The target is a DUF6916 domain-containing protein from Alphaproteobacteria.

Target sequence: MYENVLPVTMEEFEPYLGRTFNVQNTDVAVELKLVEIEDSTKGRPWPRDLPKPFLMIFSGPPERILLEGLRVLHLPGGPTFQLYVIPILTHDPSSTGQQYQVVIN

Starting nanobody, numbered sequentially along its chain: QVQLQESGGGSVQAGGSLTLSCAASGYTSSLFAMGWFRQAPGKENEGVAAITVGVGRTTYADSVKGRFTISRDNAKDTVYLRMNSLKPEDTAIYYCASSTTVFIYRIPYDYWGQGTQVTVSS

Computed backbone of the complex, before any changes:
Amino acid sequence: MYENVLPVTMEEFEPYLGRTFNVQNTDVAVELKLVEIEDSTKGRPWPRDLPKPFLMIFSGPPERILLEGLRVLHLPGGPTFQLYVIPILTHDPSSTGQQYQVVIN
Amino acid sequence: QVQLQESGGGSVQAGGSLTLSCAASGYTSSLFAMGWFRQAPGKENEGVAAITVGVGRTTYADSVKGRFTISRDNAKDTVYLRMNSLKPEDTAIYYCASSTTVFIYRIPYDYWGQGTQVTVSS
């Protein structure tokens, strides 16, 4: 509705680091844990008037793999997010779960 | 569910000031953002100011920048809109709105108050 009034920033997600979100698919609930938030500018100059791009890494159960797509993630006791979630293969060798990337530009 | 109650509207002369308040109740832990919108007769609803619940980041419409200030009481679920240097063009019904859902690159406002009239006479 009002896309230009309040764009989402990395700082607004930082309080949720380590929190677990419920993916609200009507068939089966999947839990994703927010494990990493990273500034996507990599220290490059960025216009002060524009929100910085960032990415988030979520970890989920290895037995339920979410395909790439728009997902509704609900934080219990908190807000709900519609995010484009991309499964990834190459991150965090210490993890036994499936990882996902969300890119915010 | 979130319920919103505005207060503080009224009539002032041009150049005057008013402060609007909006108290949120209900399932307020789900809030991501709160904001103020206004609708003047014969015009579209427009965003005025917004603030995020977590870090308190604010945005303003160009038409009110420098004159209006949005703030939030961290201990309460209440936002304020301090309106200074009011103009007749600011005459409108002002609505408090809140968001519990964040879409890609936008924040829709899904709960709305009943509105409070602000009238600025010349």
């Amino acid at each position: 509705m009002y896309e230009n009034v309040l764009p989402v920033t990395m700082e607004e997600f930082e309080p949720y680091l380590g929190r677990t979100f419920n993916v609200q698919n009507t068939d089966v609930a999947v839990e994703l844990k927010l494990v990493e938030i990273e500034d996507s500018t990599k220290g490059r100059p960025w216009p002060r008037d524009l929100p910085k791009p960032f990415l988030m890494i979520f970890s989920g159960p290895p037995e339920r793999i979410l395909l790439e797509g728009l997902r509704v993630l609900h934080l219990p006791g908190g807000p709900t997010f519609q995010l484009y979630v991309i499964p990834i293969l190459t991150h965090d060798p210490s993890s036994t779960g499936q990882q996902y990337q969300v890119v915010i530009n | 569910q979130v319920q919103l109650q505005e207060s503080g509207g009224g009539s002032v002369q041009a150049g005057g000031s008013l402060t609007l308040s909006c108290a949120a109740s209900g399932y307020t832990s789900s809030l991501f953002a709160m904001g103020w919108f206004r609708q003047a007769p014969g015009k579209e609803n427009e965003g005025v100011a917004a603030i995020t619940v977590g870090v308190g980041r604010t945005t303003y419409a160009d038409s009110v920048k420098g004159r209006f200030t949005i703030s939030r009481d961290n201990a309460k679920d209440t936002v304020y809109l301090r309106m200074n240097s009011l103009k007749p063009e600011d005459t409108a019904i002002y609505y408090c709105a809140s968001s519990t859902t964040v879409f890609i690159y936008r924040i829709p406002y899904d709960y709305w108050g009943q509105g409070t009239q602000v009238t600025v006479s010349s």

All structures and effects described here come from computational prediction, not measurement, and real binding may differ.

What happens if the nanobody's CDR1 takes two mutations, Ser30 to Thr and Phe32 to Leu? Predicted binding is about the same. Thr30 rests against the target's Gly78, which serine only grazed, while the smaller Leu32 keeps Pro79 but loses Glu12 and Phe81. The pose shifts and brings new contacts with target residues Asn4, Val5 and Val8, perhaps offsetting the loss. The starting design remains the parent, the best design so far, on which each trial builds.

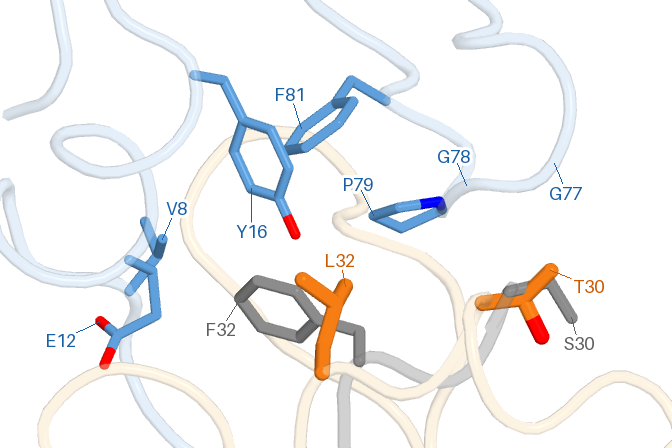
Ser30 to Thr and Phe32 to Leu near the target's Glu12, Gly78, Pro79 and Phe81, with old side chains gray, new ones orange and target residues blue. Each close-up shows one of several predicted models, with close polar atoms joined by dashes; the text goes by what most predictions agree on, which may be fewer bonds.

How does Val102 to Met, in CDR3, fare? It is expected to reduce affinity. Valine lies against the target's Val8 and Phe81 and makes backbone hydrogen bonds with Thr80 and Gln82, as paired strands do. With methionine, the complex cannot be modelled reliably. A short, branched side chain probably suits this pairing better than a long, flexible one, and valine stays.

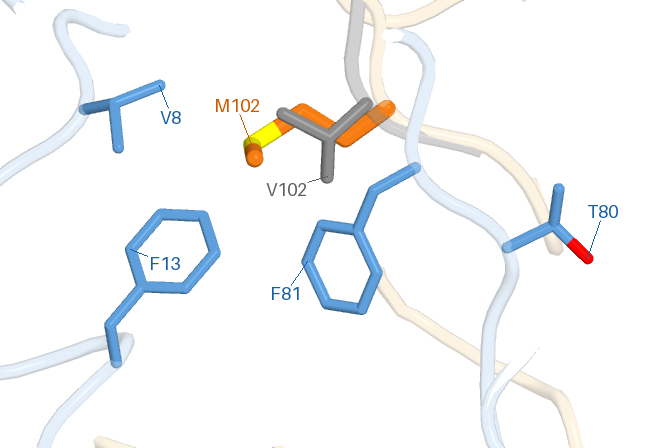
Val102 to Met beside the target's Val8, Thr80 and Phe81.

In CDR2, what follows from Thr52 to Leu with Thr59 to Ser? Predicted binding is far weaker, and both are dropped. Thr52 touches and hydrogen-bonds to the target's Glu12, while Thr59 meets its Leu6. Leucine has no hydroxyl for that bond and serine offers less surface, but the variant has no dependable pose and the two effects cannot be separated.

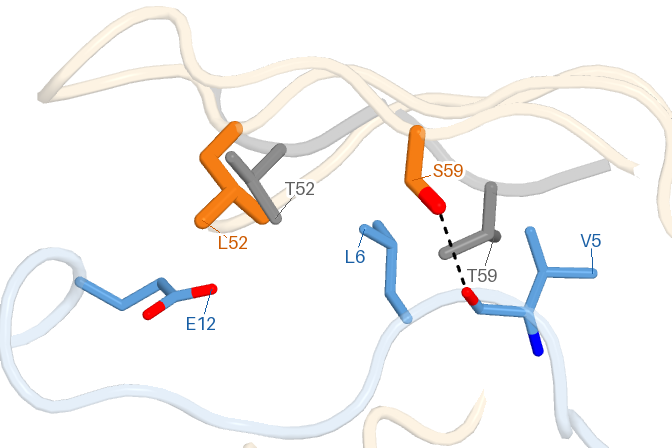
Thr52 to Leu and Thr59 to Ser near the target's Leu6 and Glu12.

And Thr52 to Ser alone? This is expected to be a weaker binder, so threonine stays. Serine keeps a hydroxyl that could reach the target's Glu12, yet the nanobody's placement becomes uncertain. Threonine's methyl group may supply packing or hold the hydroxyl in position.

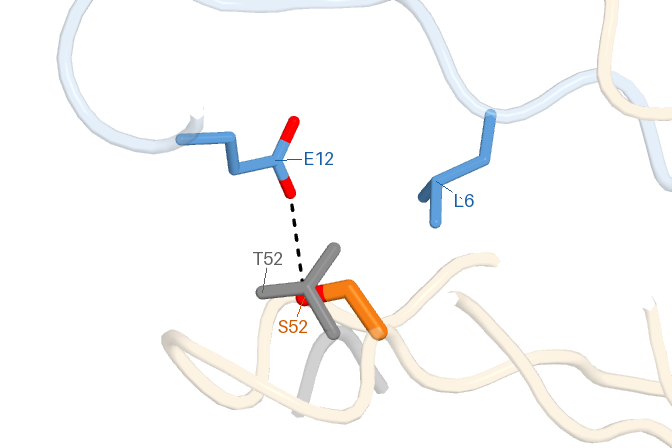
Thr52 to Ser near the target's Leu6 and Glu12.

What does Thr100 to Trp do in CDR3? It is predicted to be very damaging and is discarded. Thr100 makes a backbone hydrogen bond with the target's Thr80, whereas the tryptophan variant finds no convincing position. Threonine favors an extended backbone, and a bulky indole may disturb that shape.

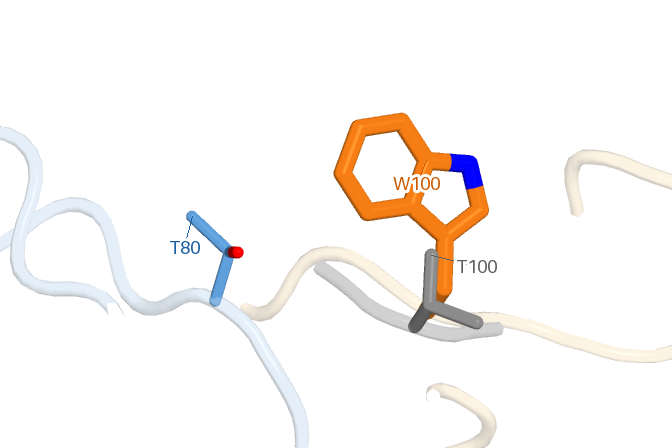
Thr100 to Trp beside the target's Thr80.

Suppose Gly54 to Pro in CDR2 is combined with Arg106 to Glu in CDR3? The pair is expected to enhance affinity and gives a new parent. Neither old residue had a steady contact. Now Pro54 sits against Glu12, Pro15 and Tyr16 in the target's helical stretch, and Glu106 reaches its Val5. The nanobody's Phe32, Phe37 and Val55 also gain contacts. Proline may stiffen the loop, and removing a positive charge may matter too, but neither mutation can be credited alone.

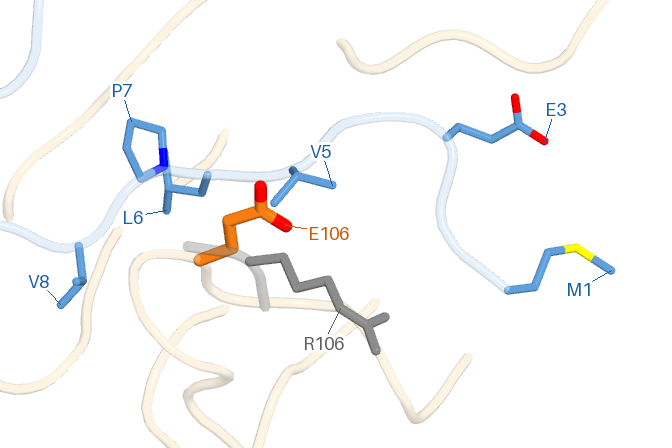
Arg106 to Glu near the target's Glu3, Val5 and Leu6.

What about Val102 to Ile with Ile107 to Arg, both in CDR3? Together they are predicted to diminish binding sharply, and the parent stands. Val102 pairs with the target's strand, while Ile107 bonds to the backbone of its Leu6 and nestles against Leu6 and Val8. No trustworthy pose emerges for the variant. The extra carbon at 102 could crowd the interface, or arginine's charge could suit those nonpolar neighbors poorly.

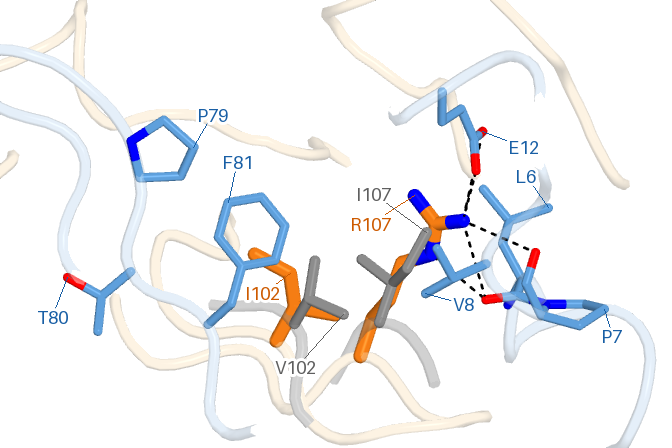
Val102 to Ile and Ile107 to Arg near the target's Leu6, Val8 and Phe81.

Back in CDR2, what comes of Pro54 to Lys? Predicted binding is weaker, so proline is retained. Lysine still meets the target's Pro15 and Tyr16 but loses Glu12, despite their opposite charges. The nanobody's Ser29 and Phe32 also lose contacts, while its Arg57 and Ile104 gain some. Proline's compact ring seems more useful here than a positive charge.

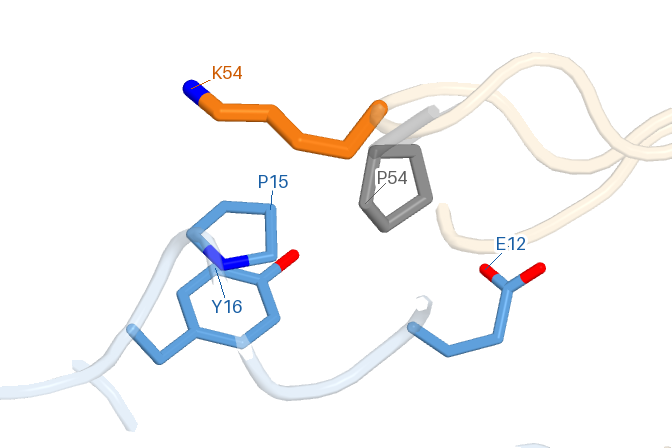
Pro54 to Lys beside the target's Glu12, Pro15 and Tyr16.

How does the design respond to Tyr105 to Asp in CDR3? The mutation is predicted to be advantageous and joins the parent. Both residues make the same backbone hydrogen bond with the target's Val8, so the contacts do not explain the gain, though the aromatic ring appears dispensable.

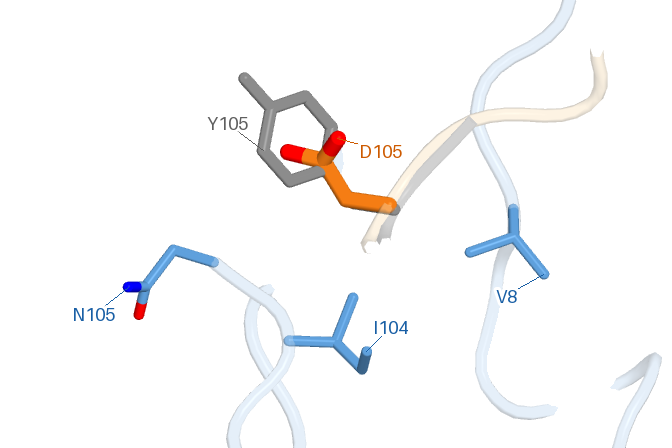
Tyr105 to Asp near the target's Val8, Ile104 and Asn105.

Further along that loop, what of Ile107 to Phe with Pro108 to Thr? They are predicted to boost binding, and both are carried forward. Phe107 preserves the backbone bond and packing with the target's Leu6 but gives up Val8, which the nanobody's Val102 now touches. Thr108 reaches the target's Val5, where proline had no lasting contact, and framework Trp112 meets its Met1. A closer fit along the target's N-terminal segment may outweigh contacts lost by the nanobody's Phe32 and Arg57.

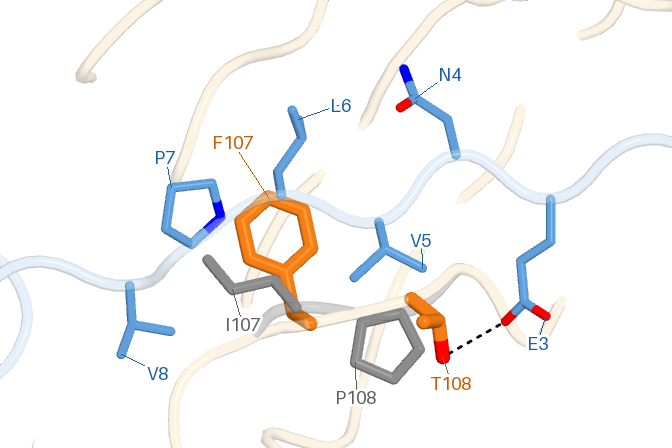
Ile107 to Phe and Pro108 to Thr beside the target's Val5, Leu6 and Val8.

What if Pro54 to Ile is paired with Glu106 to Met? The result is expected to be a much weaker binder and is set aside. In the parent, Pro54 touches the target's Glu12 and Tyr16, and Glu106 its Val5. Both replacements are hydrophobic, yet the variant cannot be placed with confidence. Losing proline's rigidity or glutamate's charge could be responsible.

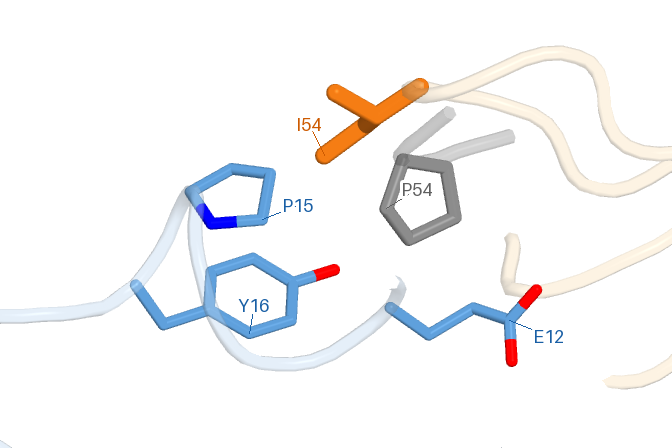
Pro54 to Ile, laid onto the parent's pose, near the target's Glu12, Pro15 and Tyr16.

Where do Leu31 to Tyr in CDR1 and Thr108 to Ala in CDR3 lead? They are expected to reduce affinity greatly, and neither is kept. Leu31 only brushed the target's Pro79, and tyrosine finds no steady partner. Ala108 loses the target's Val5, plausibly because it is too short. The nanobody's Pro54 and Val55 also lose contacts with the helical stretch, suggesting that the disturbance spreads to CDR2.

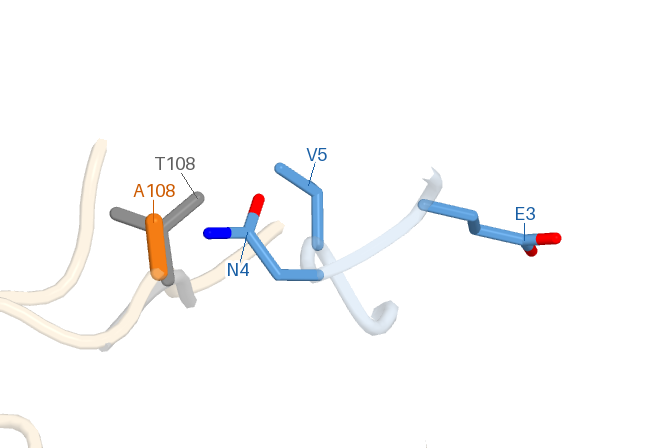
Thr108 to Ala near the target's Glu3, Asn4 and Val5.

What is the effect of Phe32 to Trp with Thr108 to Asn? The pair is predicted to be tolerated, with no clear gain, so the parent is unchanged. Tryptophan's larger ring keeps the target's Val8, Glu12 and Pro79 and adds Phe13, Tyr16 and Phe81. Asn108 touches its Asn4 as well as Val5. However, contacts with target residues Met1, Tyr2 and Glu11 disappear, which may cancel the additions.

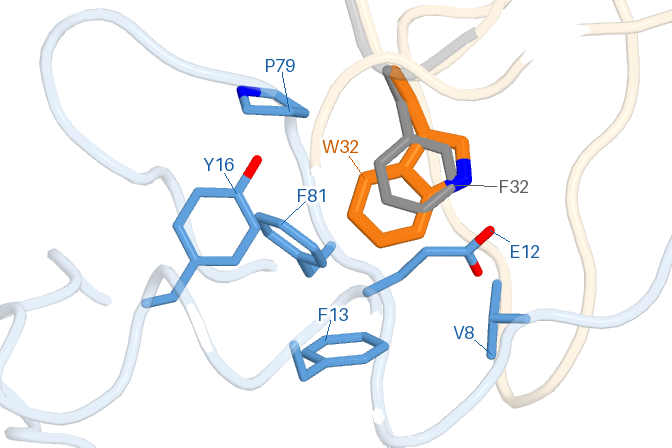
Phe32 to Trp among the target's Val8, Phe13, Tyr16 and Phe81.

How do Glu106 to Trp and Thr108 to Leu compare with the parent? Predicted binding is weaker, and the pair is left behind. Trp106 touches the target's Val5 just as glutamate did, so its bulk brings no new partner. Leu108 loses Val5, and the nanobody's Trp112 loses Met1, although its Thr59 and Phe107 gain contacts. This part of CDR3 may prefer polar side chains, even beside a valine.

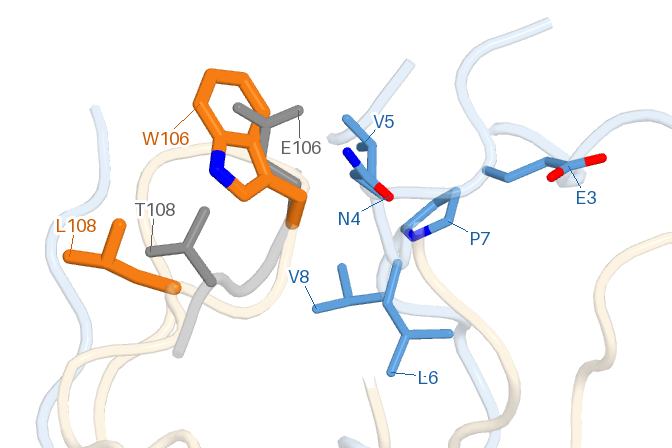
Glu106 to Trp and Thr108 to Leu near the target's Asn4, Val5 and Leu6.

Earlier in CDR3, what do Thr100 to His and Phe103 to Leu bring? They are predicted to diminish binding and are not adopted. His100 keeps the backbone bond to the target's Thr80, and Leu103 still lies against its Gln82. Only the contact between the nanobody's Trp112 and the target's Met1 is lost, which leaves the decline largely unexplained.

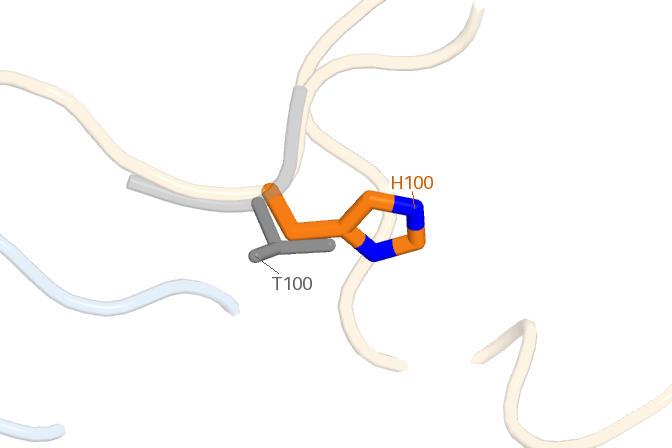
Thr100 to His, with no target residue close enough to be drawn.

What does Thr108 to Tyr do by itself? It is expected to leave affinity about level, and threonine stays. Tyrosine trades packing against the target's Val5 for glancing contacts with Asn4, Val5 and Gln82. The nanobody's Glu106 gains Leu6, while its framework loses Met1 and Tyr2. Position 108 apparently has room for a large residue, and its Val5 packing is not essential.

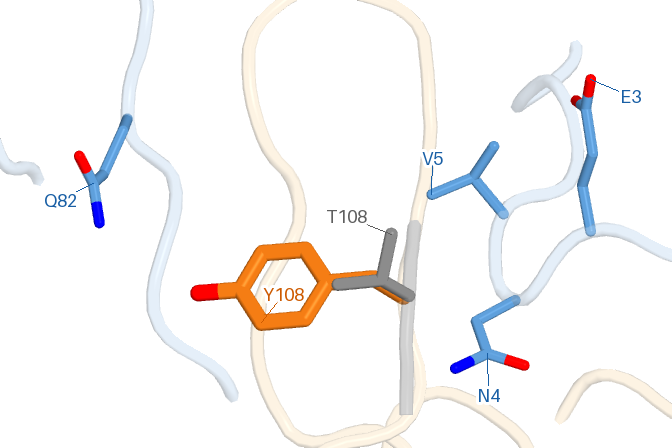
Thr108 to Tyr near the target's Asn4, Val5 and Gln82.

Next door, how does Phe107 to Leu turn out? It is predicted to be damaging, so phenylalanine remains. Leucine touches the target's Leu6 and Val8 but lacks the backbone bond to Leu6, and the nanobody's Thr108 and Trp112 lose Val5 and Met1. Since isoleucine and phenylalanine both supported that bond, side-chain shape probably matters as well as hydrophobicity.

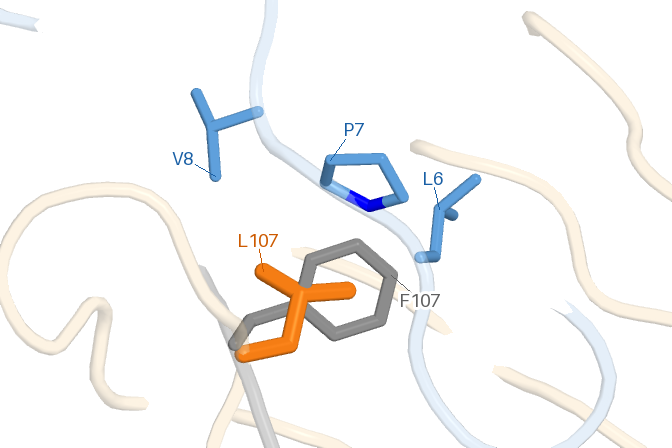
Phe107 to Leu beside the target's Leu6, Pro7 and Val8.

And what of Phe32 to Val with Phe107 to Tyr? This variant is expected to be a weaker binder and is not kept. The small Val32 holds the target's Pro79 but loses Val8 and Glu12. Tyr107 touches Leu6 and Val8 and hydrogen-bonds to Glu12, yet the backbone bond to Leu6 is gone. CDR2 shifts its contacts toward Leu6, with the nanobody's Pro54 leaving Glu12 and Tyr16. The new bond seemingly cannot make up for these losses.

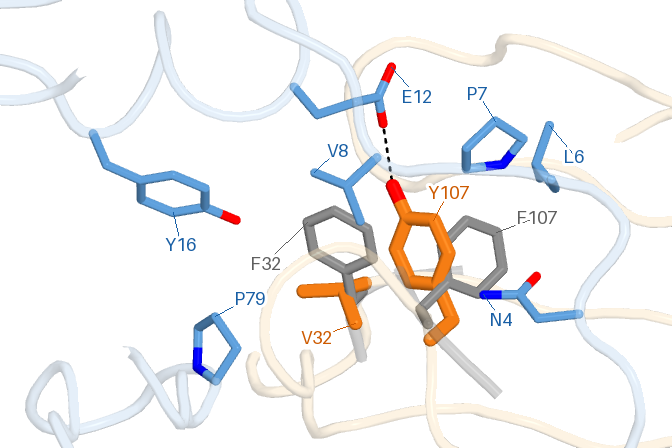
Phe32 to Val and Phe107 to Tyr near the target's Leu6, Val8, Glu12 and Pro79.

The best design overall carries Gly54 to Pro, Tyr105 to Asp, Arg106 to Glu, Ile107 to Phe and Pro108 to Thr. Its predicted binding is far stronger than the starting design's, with moderate confidence in the interface.

Final sequence: QVQLQESGGGSVQAGGSLTLSCAASGYTSSLFAMGWFRQAPGKENEGVAAITVPVGRTTYADSVKGRFTISRDNAKDTVYLRMNSLKPEDTAIYYCASSTTVFIDEFTYDYWGQGTQVTVSS

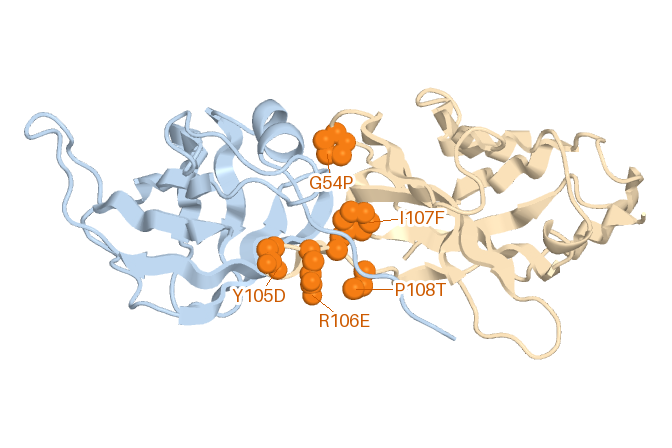
The whole final complex, with the target pale blue, the nanobody pale orange and side chains that differ from the start as orange spheres.

What, then, does this target want from a binder? The predictions favor a CDR3 that forms backbone bonds along two stretches: Thr100, Val102 and Ile104 with the target's Thr80 and Gln82, and Asp105 and Phe107 with its Val8 and Leu6. They prefer small, branched residues at nanobody positions 100 and 102, phenylalanine at 107, and acidic residues at 105 and 106, though the role of charge is unproven. Position 108 accepts threonine, asparagine or tyrosine.

At the target's helical stretch, the predictions favor the nanobody's Thr52 hydrogen-bonding to Glu12, Arg57 forming a salt bridge with it, and a rigid Pro54 against Tyr16, with an aromatic residue at 32 as a reasonable choice. They argue against tryptophan at 100, methionine at 102, replacing Thr52 or Pro54, and adding side-chain contacts at the expense of the backbone bond to the target's Leu6.